The target is a class I SAM-dependent methyltransferase, possibly just one domain of it.

Target sequence: MSPTFTVPVRRDRPRGSRSCHGHCKPLYSRPARGPSDEETKVSDRLGRPDRVRHPIFARFYQRVSAGLEVAGAAEHRARLLRDLTGRVVEVGAGNGLNFAHYPDTVTEVVAVEPEPYLRARATEATTRARARVTIRVVDGTATSLPLPDASVDAAVASLVLCSVPDQPAALAELRRVLRPGGELRFYEHVLATDARLARTQRRLDPIWTHMAGGCHVTRDTAAAIEHAGFTITECDRFPFEPGALAKLAAPHILGRATAPG

Starting nanobody, numbered sequentially along the chain: QVQLQESGGGLVQAGGSLRLTCALSERISSNGELGWFRQPPGKEREFVASLLLNGGSTHYTDSVKGRFTISRDNAENTLYLQMNSLKTEDTAVYYCAASKGIAFDRAEYYDYWGQGTQVTVSS

Computed backbone of the complex, before any changes:
Amino acid sequence: MSPTFTVPVRRDRPRGSRSCHGHCKPLYSRPARGPSDEETKVSDRLGRPDRVRHPIFARFYQRVSAGLEVAGAAEHRARLLRDLTGRVVEVGAGNGLNFAHYPDTVTEVVAVEPEPYLRARATEATTRARARVTIRVVDGTATSLPLPDASVDAAVASLVLCSVPDQPAALAELRRVLRPGGELRFYEHVLATDARLARTQRRLDPIWTHMAGGCHVTRDTAAAIEHAGFTITECDRFPFEPGALAKLAAPHILGRATAPG
Amino acid sequence: QVQLQESGGGLVQAGGSLRLTCALSERISSNGELGWFRQPPGKEREFVASLLLNGGSTHYTDSVKGRFTISRDNAENTLYLQMNSLKTEDTAVYYCAASKGIAFDRAEYYDYWGQGTQVTVSS
Repeated sequence: MSPTFTVPVRRDRPRGSRSCHGHCKPLYSRPARGPSDEETKVSDRLGRPDRVRHPIFARFYQRVSAGLEVAGAAEHRARLLRDLTGRVVEVGAGNGLNFAHYPDTVTEVVAVEPEPYLRARATEATTRARARVTIRVVDGTATSLPLPDASVDAAVASLVLCSVPDQPAALAELRRVLRPGGELRFYEHVLATDARLARTQRRLDPIWTHMAGGCHVTRDTAAAIEHAGFTITECDRFPFEPGALAKLAAPHILGRATAPG
Repeated sequence: QVQLQESGGGLVQAGGSLRLTCALSERISSNGELGWFRQPPGKEREFVASLLLNGGSTHYTDSVKGRFTISRDNAENTLYLQMNSLKTEDTAVYYCAASKGIAFDRAEYYDYWGQGTQVTVSS
């Protein structure tokens, strides 16, 4: 029995074939420059968000993440990154725990992390990468990646899609930077398929989100990935709860999806 | 609105050295990338070297590795290309380029360009 259903693959025309006639293009699919007034007003508001909680959460994350690695997250990262090739963007690099797991077939990783404390830790962690893998740690958000359209072969989202304020916008941005047919690798906290746990997750999500740096345990990220136009080719659902308090966050997905193409 | 101005081009004998300078009119984003491209006579523009502002990583086309060095002076907002052991094949118009984001070795990803400076290597 072949599970390879002919899911309708929406393949966009190759981006390269239409973009080559004037190679000095300054602006790709970034927001148009014309309406600068709206961007100016938005930047005033966005430039003032209180980030005090990020430094406290970042130090807490640094401490907790080491324990999670020993409990099994390191093996999950190895599986997530296995067989990757080419140019990669990692969204939400955190303190750089993925860097040691990129295979030699990856030539370059752009690792995006908005939080300055974690970004510094990630910069230190670049020395753990294999010698052939160049890692560039940069500032940015999941909804505004500092990358041109169709410029990467793969994207990695590890424990970030559960936390971004606007998950559809983040997925659209990942789709933008991926070449047609490029691959998304994802490892995320999700809503349980068991009805009792899902109900508990929904009830406690506001408290959990407040305490866990914005992480939502109630998201159906696999469905969101498909709604954004990706085709999921592998999705493993499993519990991972190294401590009793982590039961709300125990449901995870780990998988692969292909951008349209 | 970043303006770029190259200088330091000229005529030099093979085996010699030359240092190109690119003055930028203002700072670009810390996630930006600065690059040198060249257009040999009768050929298309080709990548030479780039420097990512965040972290300072550099990349070179194979034909210049070990001979050319890209660097910058952040205080003076200036990009340099030190060209040593020059060959007649290095004869080209050299262009400075800048991007607000990561641009790699692709000219179409660079937002701002200089007018170019001629480098001629005689044998």

All structures and effects on binding described here are computed, not measured.

Trial 1 swaps F to Q at position 104, in the binder's CDR3. The phenylalanine rests against the target's strand residues R87, E108 and V110 and its loop residue L147. The result is a large predicted loss. The model cannot place the variant with confidence, so there are no new contacts to read. A flat, nonpolar ring suits a surface made of valine, leucine and the carbon stems of charged residues, and a flexible polar amide probably covers it poorly.

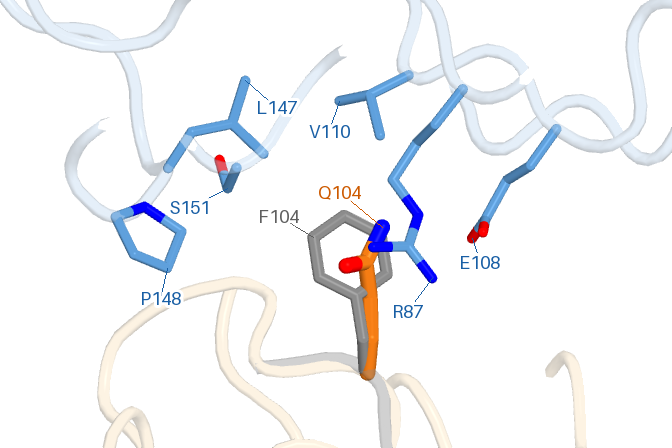
F to Q at position 104, overlaid on the earlier pose near target R87, E108, V110 and L147, with the old side chain gray, the new one orange and target residues blue. Throughout, dashed lines are the polar contacts of just the one model drawn; the discussion ignores those that don't recur across predictions.

Trial 2 makes two swaps in CDR3, E to D at position 108 and D to P at position 111. Neither original residue has a steady contact with the target. Predicted binding is essentially unchanged, and the starting design remains the baseline. The pose shifts, but the new residues find no lasting partner either, which suggests that the interface asks little of these side chains.

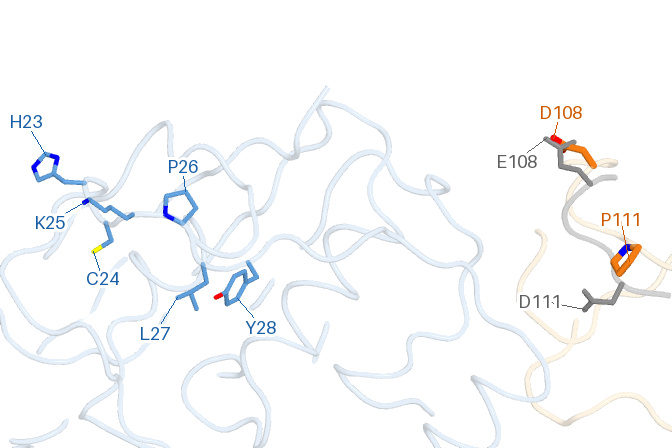
E to D at position 108 and D to P at position 111, with target residues H23 through Y28.

In trial 3 the swap is S to D at position 57, a CDR2 residue that only grazes the target's R136. The variant performs about as well as the baseline in silico and is not kept. Although aspartate could pair with arginine, D57 makes no steady contact. The binder moves, and its H59 instead packs and hydrogen bonds with R136, to no net benefit.

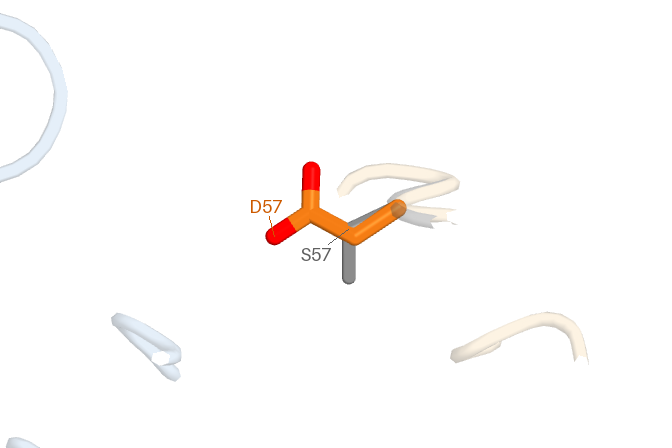
S to D at position 57, with the old binder overlaid on the new pose and no target residue near enough to draw.

Trial 4 changes E to T at position 33, in CDR1, where the glutamate forms a salt bridge with the target's R136. By the model, this variant is far less likely to bind. No reliable pose emerges. Threonine is shorter and uncharged, so the likely cause is loss of a charge pair that helps position the starting design.

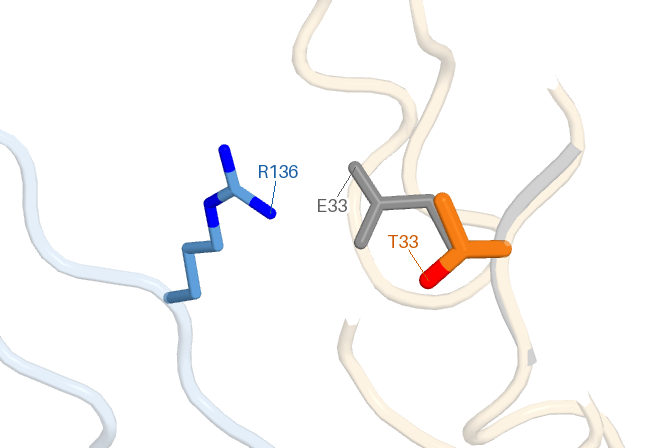
E to T at position 33, overlaid on the earlier pose beside target R136.

Trial 5 returns to the ring that lies on the target's R87, E108, V110 and L147, swapping F to D at position 104. Predicted binding is sharply reduced, and the placement of the binder becomes uncertain. Aspartate might seem a match for R87, but it would also sit near the acidic E108 and the nonpolar V110 and L147. As with glutamine, the simplest reading is that a polar group cannot replace the ring's packing.

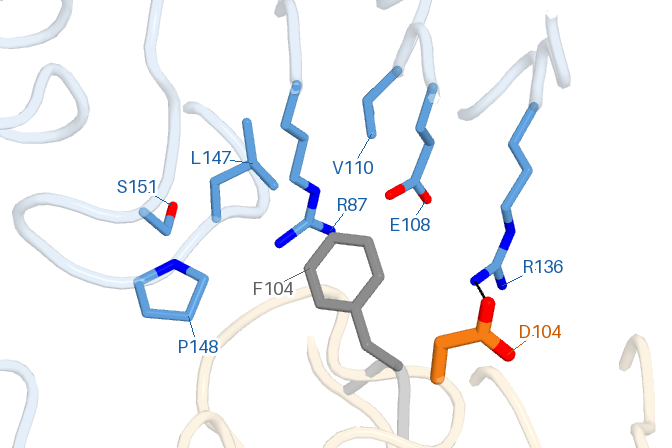
F to D at position 104, among target residues including R87, E108, V110 and L147.

Trial 6 swaps Y to M at position 110, a CDR3 residue with no steady hold on the target. The modelled interaction gets stronger, and this variant becomes the baseline. The binder adopts a different pose, yet M110 has no steady target contact either. The contacts do not explain the gain, though an indirect effect on the shape of CDR3 is possible.

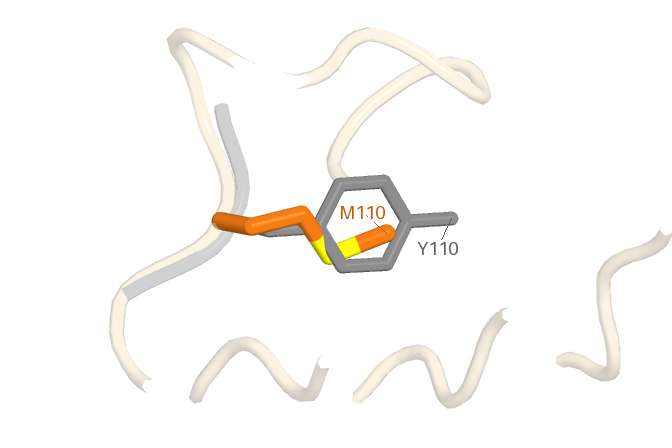
Y to M at position 110, with the old binder overlaid on the new pose and no target residue within drawing range.

Trial 7 tests G to L at position 101, also in CDR3, where the glycine makes no lasting contact. This brings a large predicted gain, and the swap joins M110 in the baseline. L101 packs against the target's P146, L147 and P148. Proline rings and leucine present a nonpolar face, and the new side chain probably covers surface that glycine left unused.

The pose adjusts as well. The binder's I102 reaches target V138, and its S57 hydrogen bonds with target R136, while hydrogen bonds from binder H59 to R136 and from binder Y109 to target R87 disappear. Some of the gain may come from this reseating.

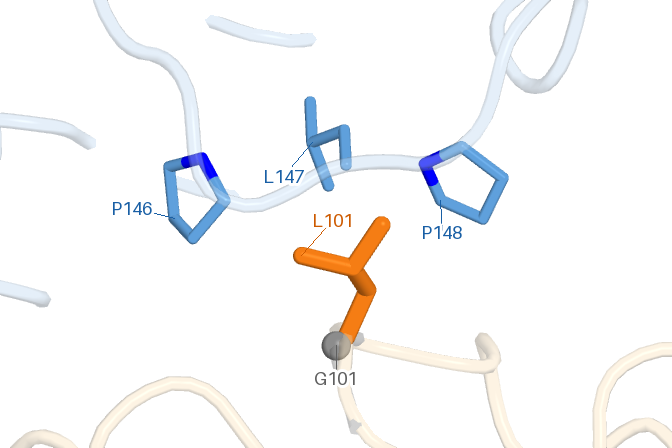
G to L at position 101 beside target P146, L147 and P148, with the old binder overlaid on the new pose.

Trial 8 swaps Y to D at position 109, a CDR3 tyrosine lying against the target's P148 and S151. The model shows no real change in binding, so the baseline stands. D109 only brushes target R87, and in the shifted pose the binder's I102 loses its packing on target V138 and P146. The tyrosine's contacts appear dispensable, perhaps because L101 also covers P148.

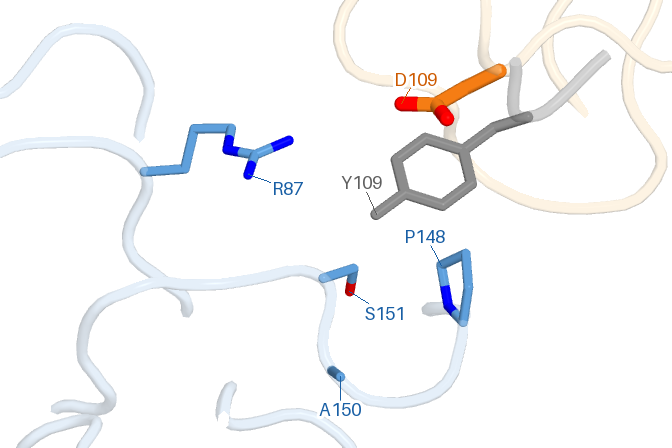
Y to D at position 109, with target R87, P148, A150 and S151.

Trial 9 combines two CDR2 swaps, L to D at position 53 and S to Y at position 57. L53 has no steady target contact, while S57 packs on the target's R136 and hydrogen bonds to it, including through backbone. The pair outperforms the baseline in silico, and both swaps are carried forward.

D53 finds no steady partner. Y57 packs on target R136 and V137 and hydrogen bonds to the V137 backbone. As the pose shifts, R136 loses a hydrogen bond from binder S50, packing from L52 and a salt bridge with D105. Tyrosine is a plausible source of the gain, since its ring can lie along an arginine while it also bonds to a strand's backbone, but neither swap is tested alone.

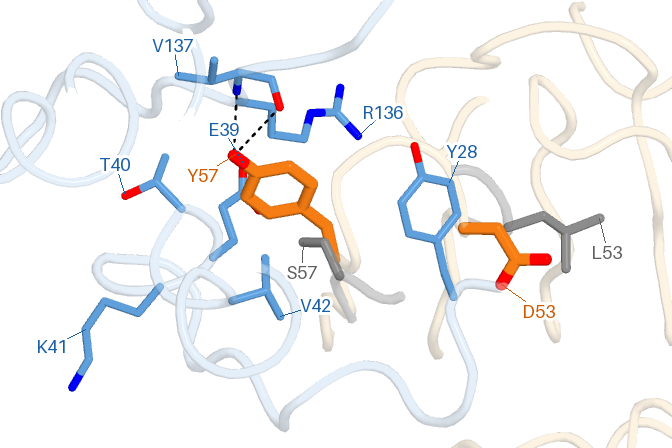
S to Y at position 57 and L to D at position 53, with the old binder overlaid on the new pose and target residues including R136 and V137.

Trial 10 pairs E to I at position 33 with F to M at position 104. By now E33 makes only glancing contact with the target's R136, whereas F104 packs on target R87, E108, V110, L147, S151 and V152. The modelled interaction gets much weaker. With no dependable pose and two swaps at once, the cause cannot be assigned. Methionine is nonpolar but lacks the ring's rigid, flat shape, and isoleucine removes a charge near R136. Both positions have already proved sensitive alone.

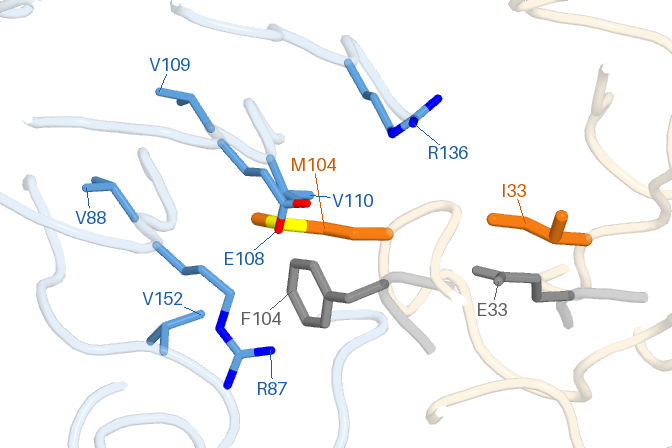
F to M at position 104 and E to I at position 33, with target residues including R87, E108, V110, R136 and V152.

Trial 11 swaps T to I at position 58, a CDR2 residue without a steady target contact. The variant underperforms in silico and is dropped. I58 makes no steady contact either, but the binder moves, and its N54 loses packing on target V138 and D139 along with a hydrogen bond to the D139 backbone. The binder's N31 picks up a bond to that backbone, apparently without making up the difference. The swap may act indirectly, by disturbing how CDR2 sits.

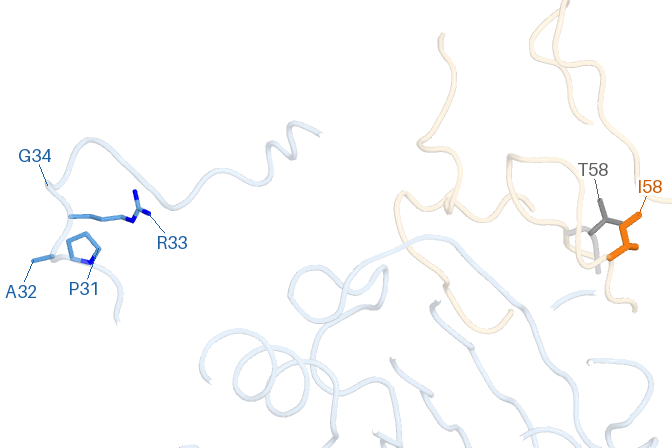
T to I at position 58, with target P31, A32, R33 and G34.

In trial 12 the swap is R to T at position 106, where a CDR3 arginine sits close to the like charge of the target's R87. Predicted binding stays about level, and the baseline keeps its arginine. In a shifted pose, T106 hydrogen bonds to R87. Trading repulsion for a hydrogen bond looks attractive, but if these groups are exposed to water, both effects may be small.

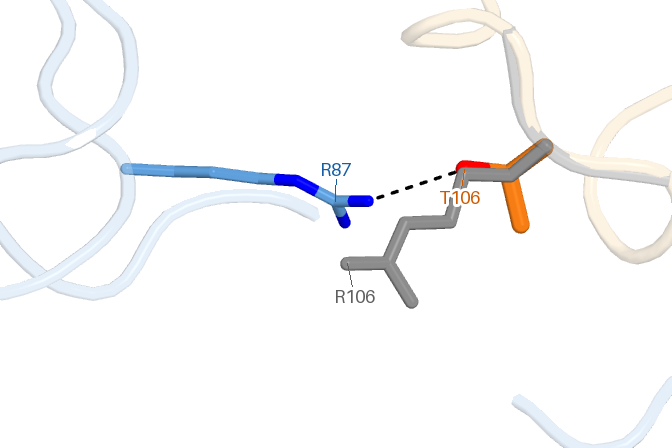
R to T at position 106 beside target R87, with the old binder overlaid on the new pose.

Trial 13 changes I to P at position 102. This CDR3 isoleucine packs on the target's V110, V138, P146 and L147, and its backbone hydrogen bonds to the backbone of P146. A large predicted loss follows, and the model settles on no trustworthy pose. Proline has no backbone NH to donate, restricts the loop's shape and offers less nonpolar reach. Any of these could be responsible.

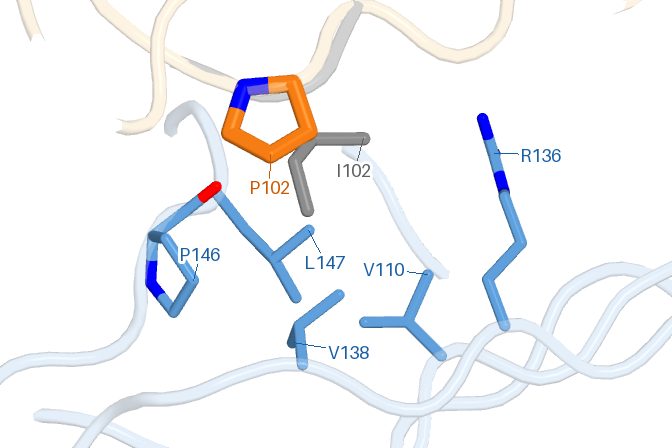
I to P at position 102, overlaid on the earlier pose with target V110, R136, V138, P146 and L147.

Trial 14 swaps H to F at position 59, a CDR2 residue with no steady target contact in the current baseline. The variant is about as likely to bind, by the model, and is not adopted. F59 packs on target T134 and R136, and binder D105 regains its salt bridge with R136. However, the shift costs binder F104 its contact with target S151, and binder Y109 its hydrogen bond to the backbone of target A150. Gains on one side may be offset on the other.

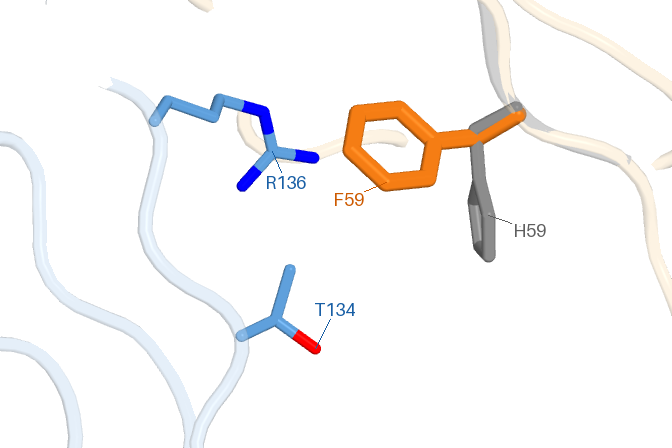
H to F at position 59 near target T134 and R136, with the old binder overlaid on the new pose.

Trial 15 makes the swaps Y to I at position 57 and D to E at position 105. Y57 packs on the target's R136 and V137 and bonds to the V137 backbone, while D105, in CDR3, only skims R136. Predicted binding is reduced, so neither swap is kept.

E105 forms a salt bridge with R136, and I57 still packs there but loses the contacts with V137. The binder's F104 also slips off target S151 and V152, and its Y109 loses the bond to target A150. The result fits a useful role for Y57, although the longer glutamate could also be pulling CDR3 out of place.

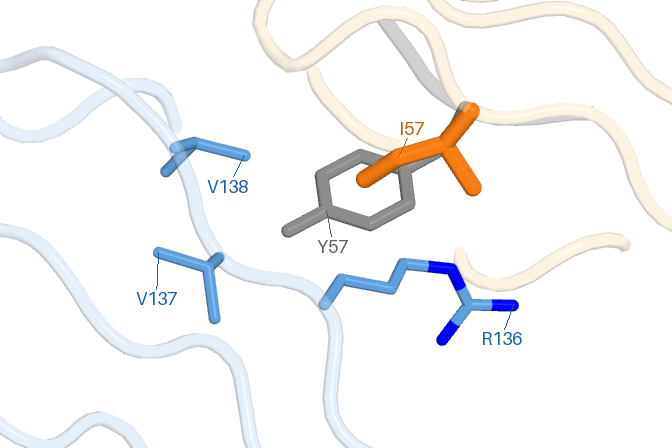
Y to I at position 57 near target R136, V137 and V138, with the old binder overlaid on the new pose.

Trial 16 swaps L to Y at position 101, where leucine covers the target's P146, L147 and P148. The modelled interaction is much the same, and leucine stays. Y101 packs on the same residues, though the binder takes a different pose. This patch seems to accept either an aliphatic or an aromatic side chain.

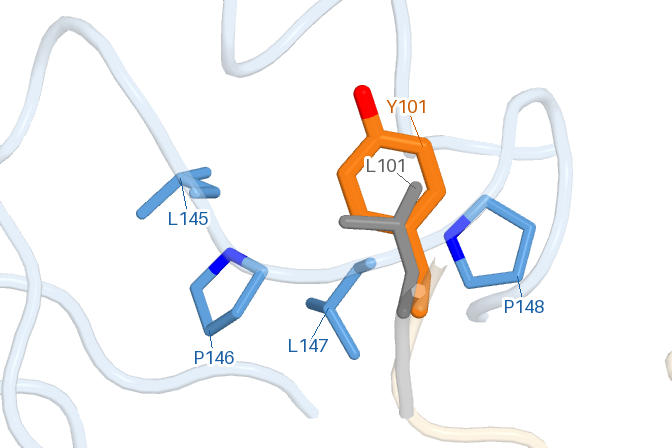
L to Y at position 101, with target L145, P146, L147 and P148.

The best design overall is the baseline set in trial 9. It carries L to D at position 53, S to Y at position 57, G to L at position 101 and Y to M at position 110. It far outperforms the starting design in silico, and its interface is predicted with confidence.

Final sequence: QVQLQESGGGLVQAGGSLRLTCALSERISSNGELGWFRQPPGKEREFVASLLDNGGYTHYTDSVKGRFTISRDNAENTLYLQMNSLKTEDTAVYYCAASKLIAFDRAEYMDYWGQGTQVTVSS

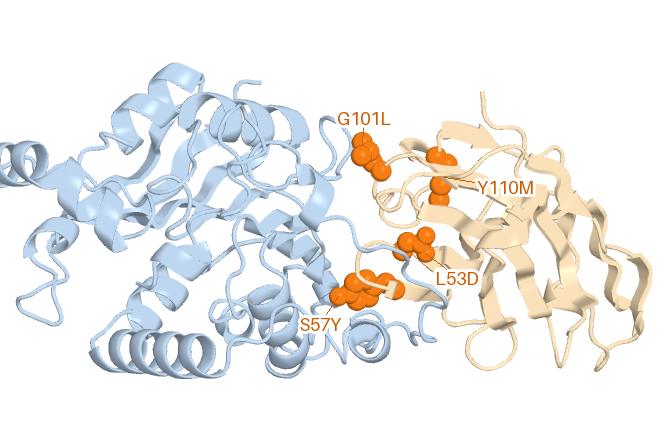
The whole final complex, with the target pale blue, the binder pale orange and side chains that differ from the start shown as orange spheres.

The predictions favor a binder that covers the nonpolar surface between the target's strands and its P146 to V152 loop, mainly with CDR3. They favor phenylalanine at binder position 104, against target R87, E108, V110 and L147, and isoleucine at 102, with its backbone bond to target P146. Position 101 does best with a substantial side chain, leucine or tyrosine, on target P146 to P148. Along the target's R136 to D139 stretch, the favored arrangement has binder Y57 and N54 combining packing with hydrogen bonds to the target backbone. D53 comes paired with Y57, and M110 helps for reasons the contacts leave unclear.

The predictions argue against polar replacements for the binder's F104, proline at 102 and isoleucine at 58. Binder E33 is safest kept, since both variants lacking it bring large predicted losses, though only one isolates it. Binder positions 59, 106, 108, 109 and 111 tolerate the swaps tried. Adding a salt bridge or hydrogen bond to the target's R87 or R136 does not in itself ensure a predicted gain, and the clearest improvement comes with covering more of the target's nonpolar loop.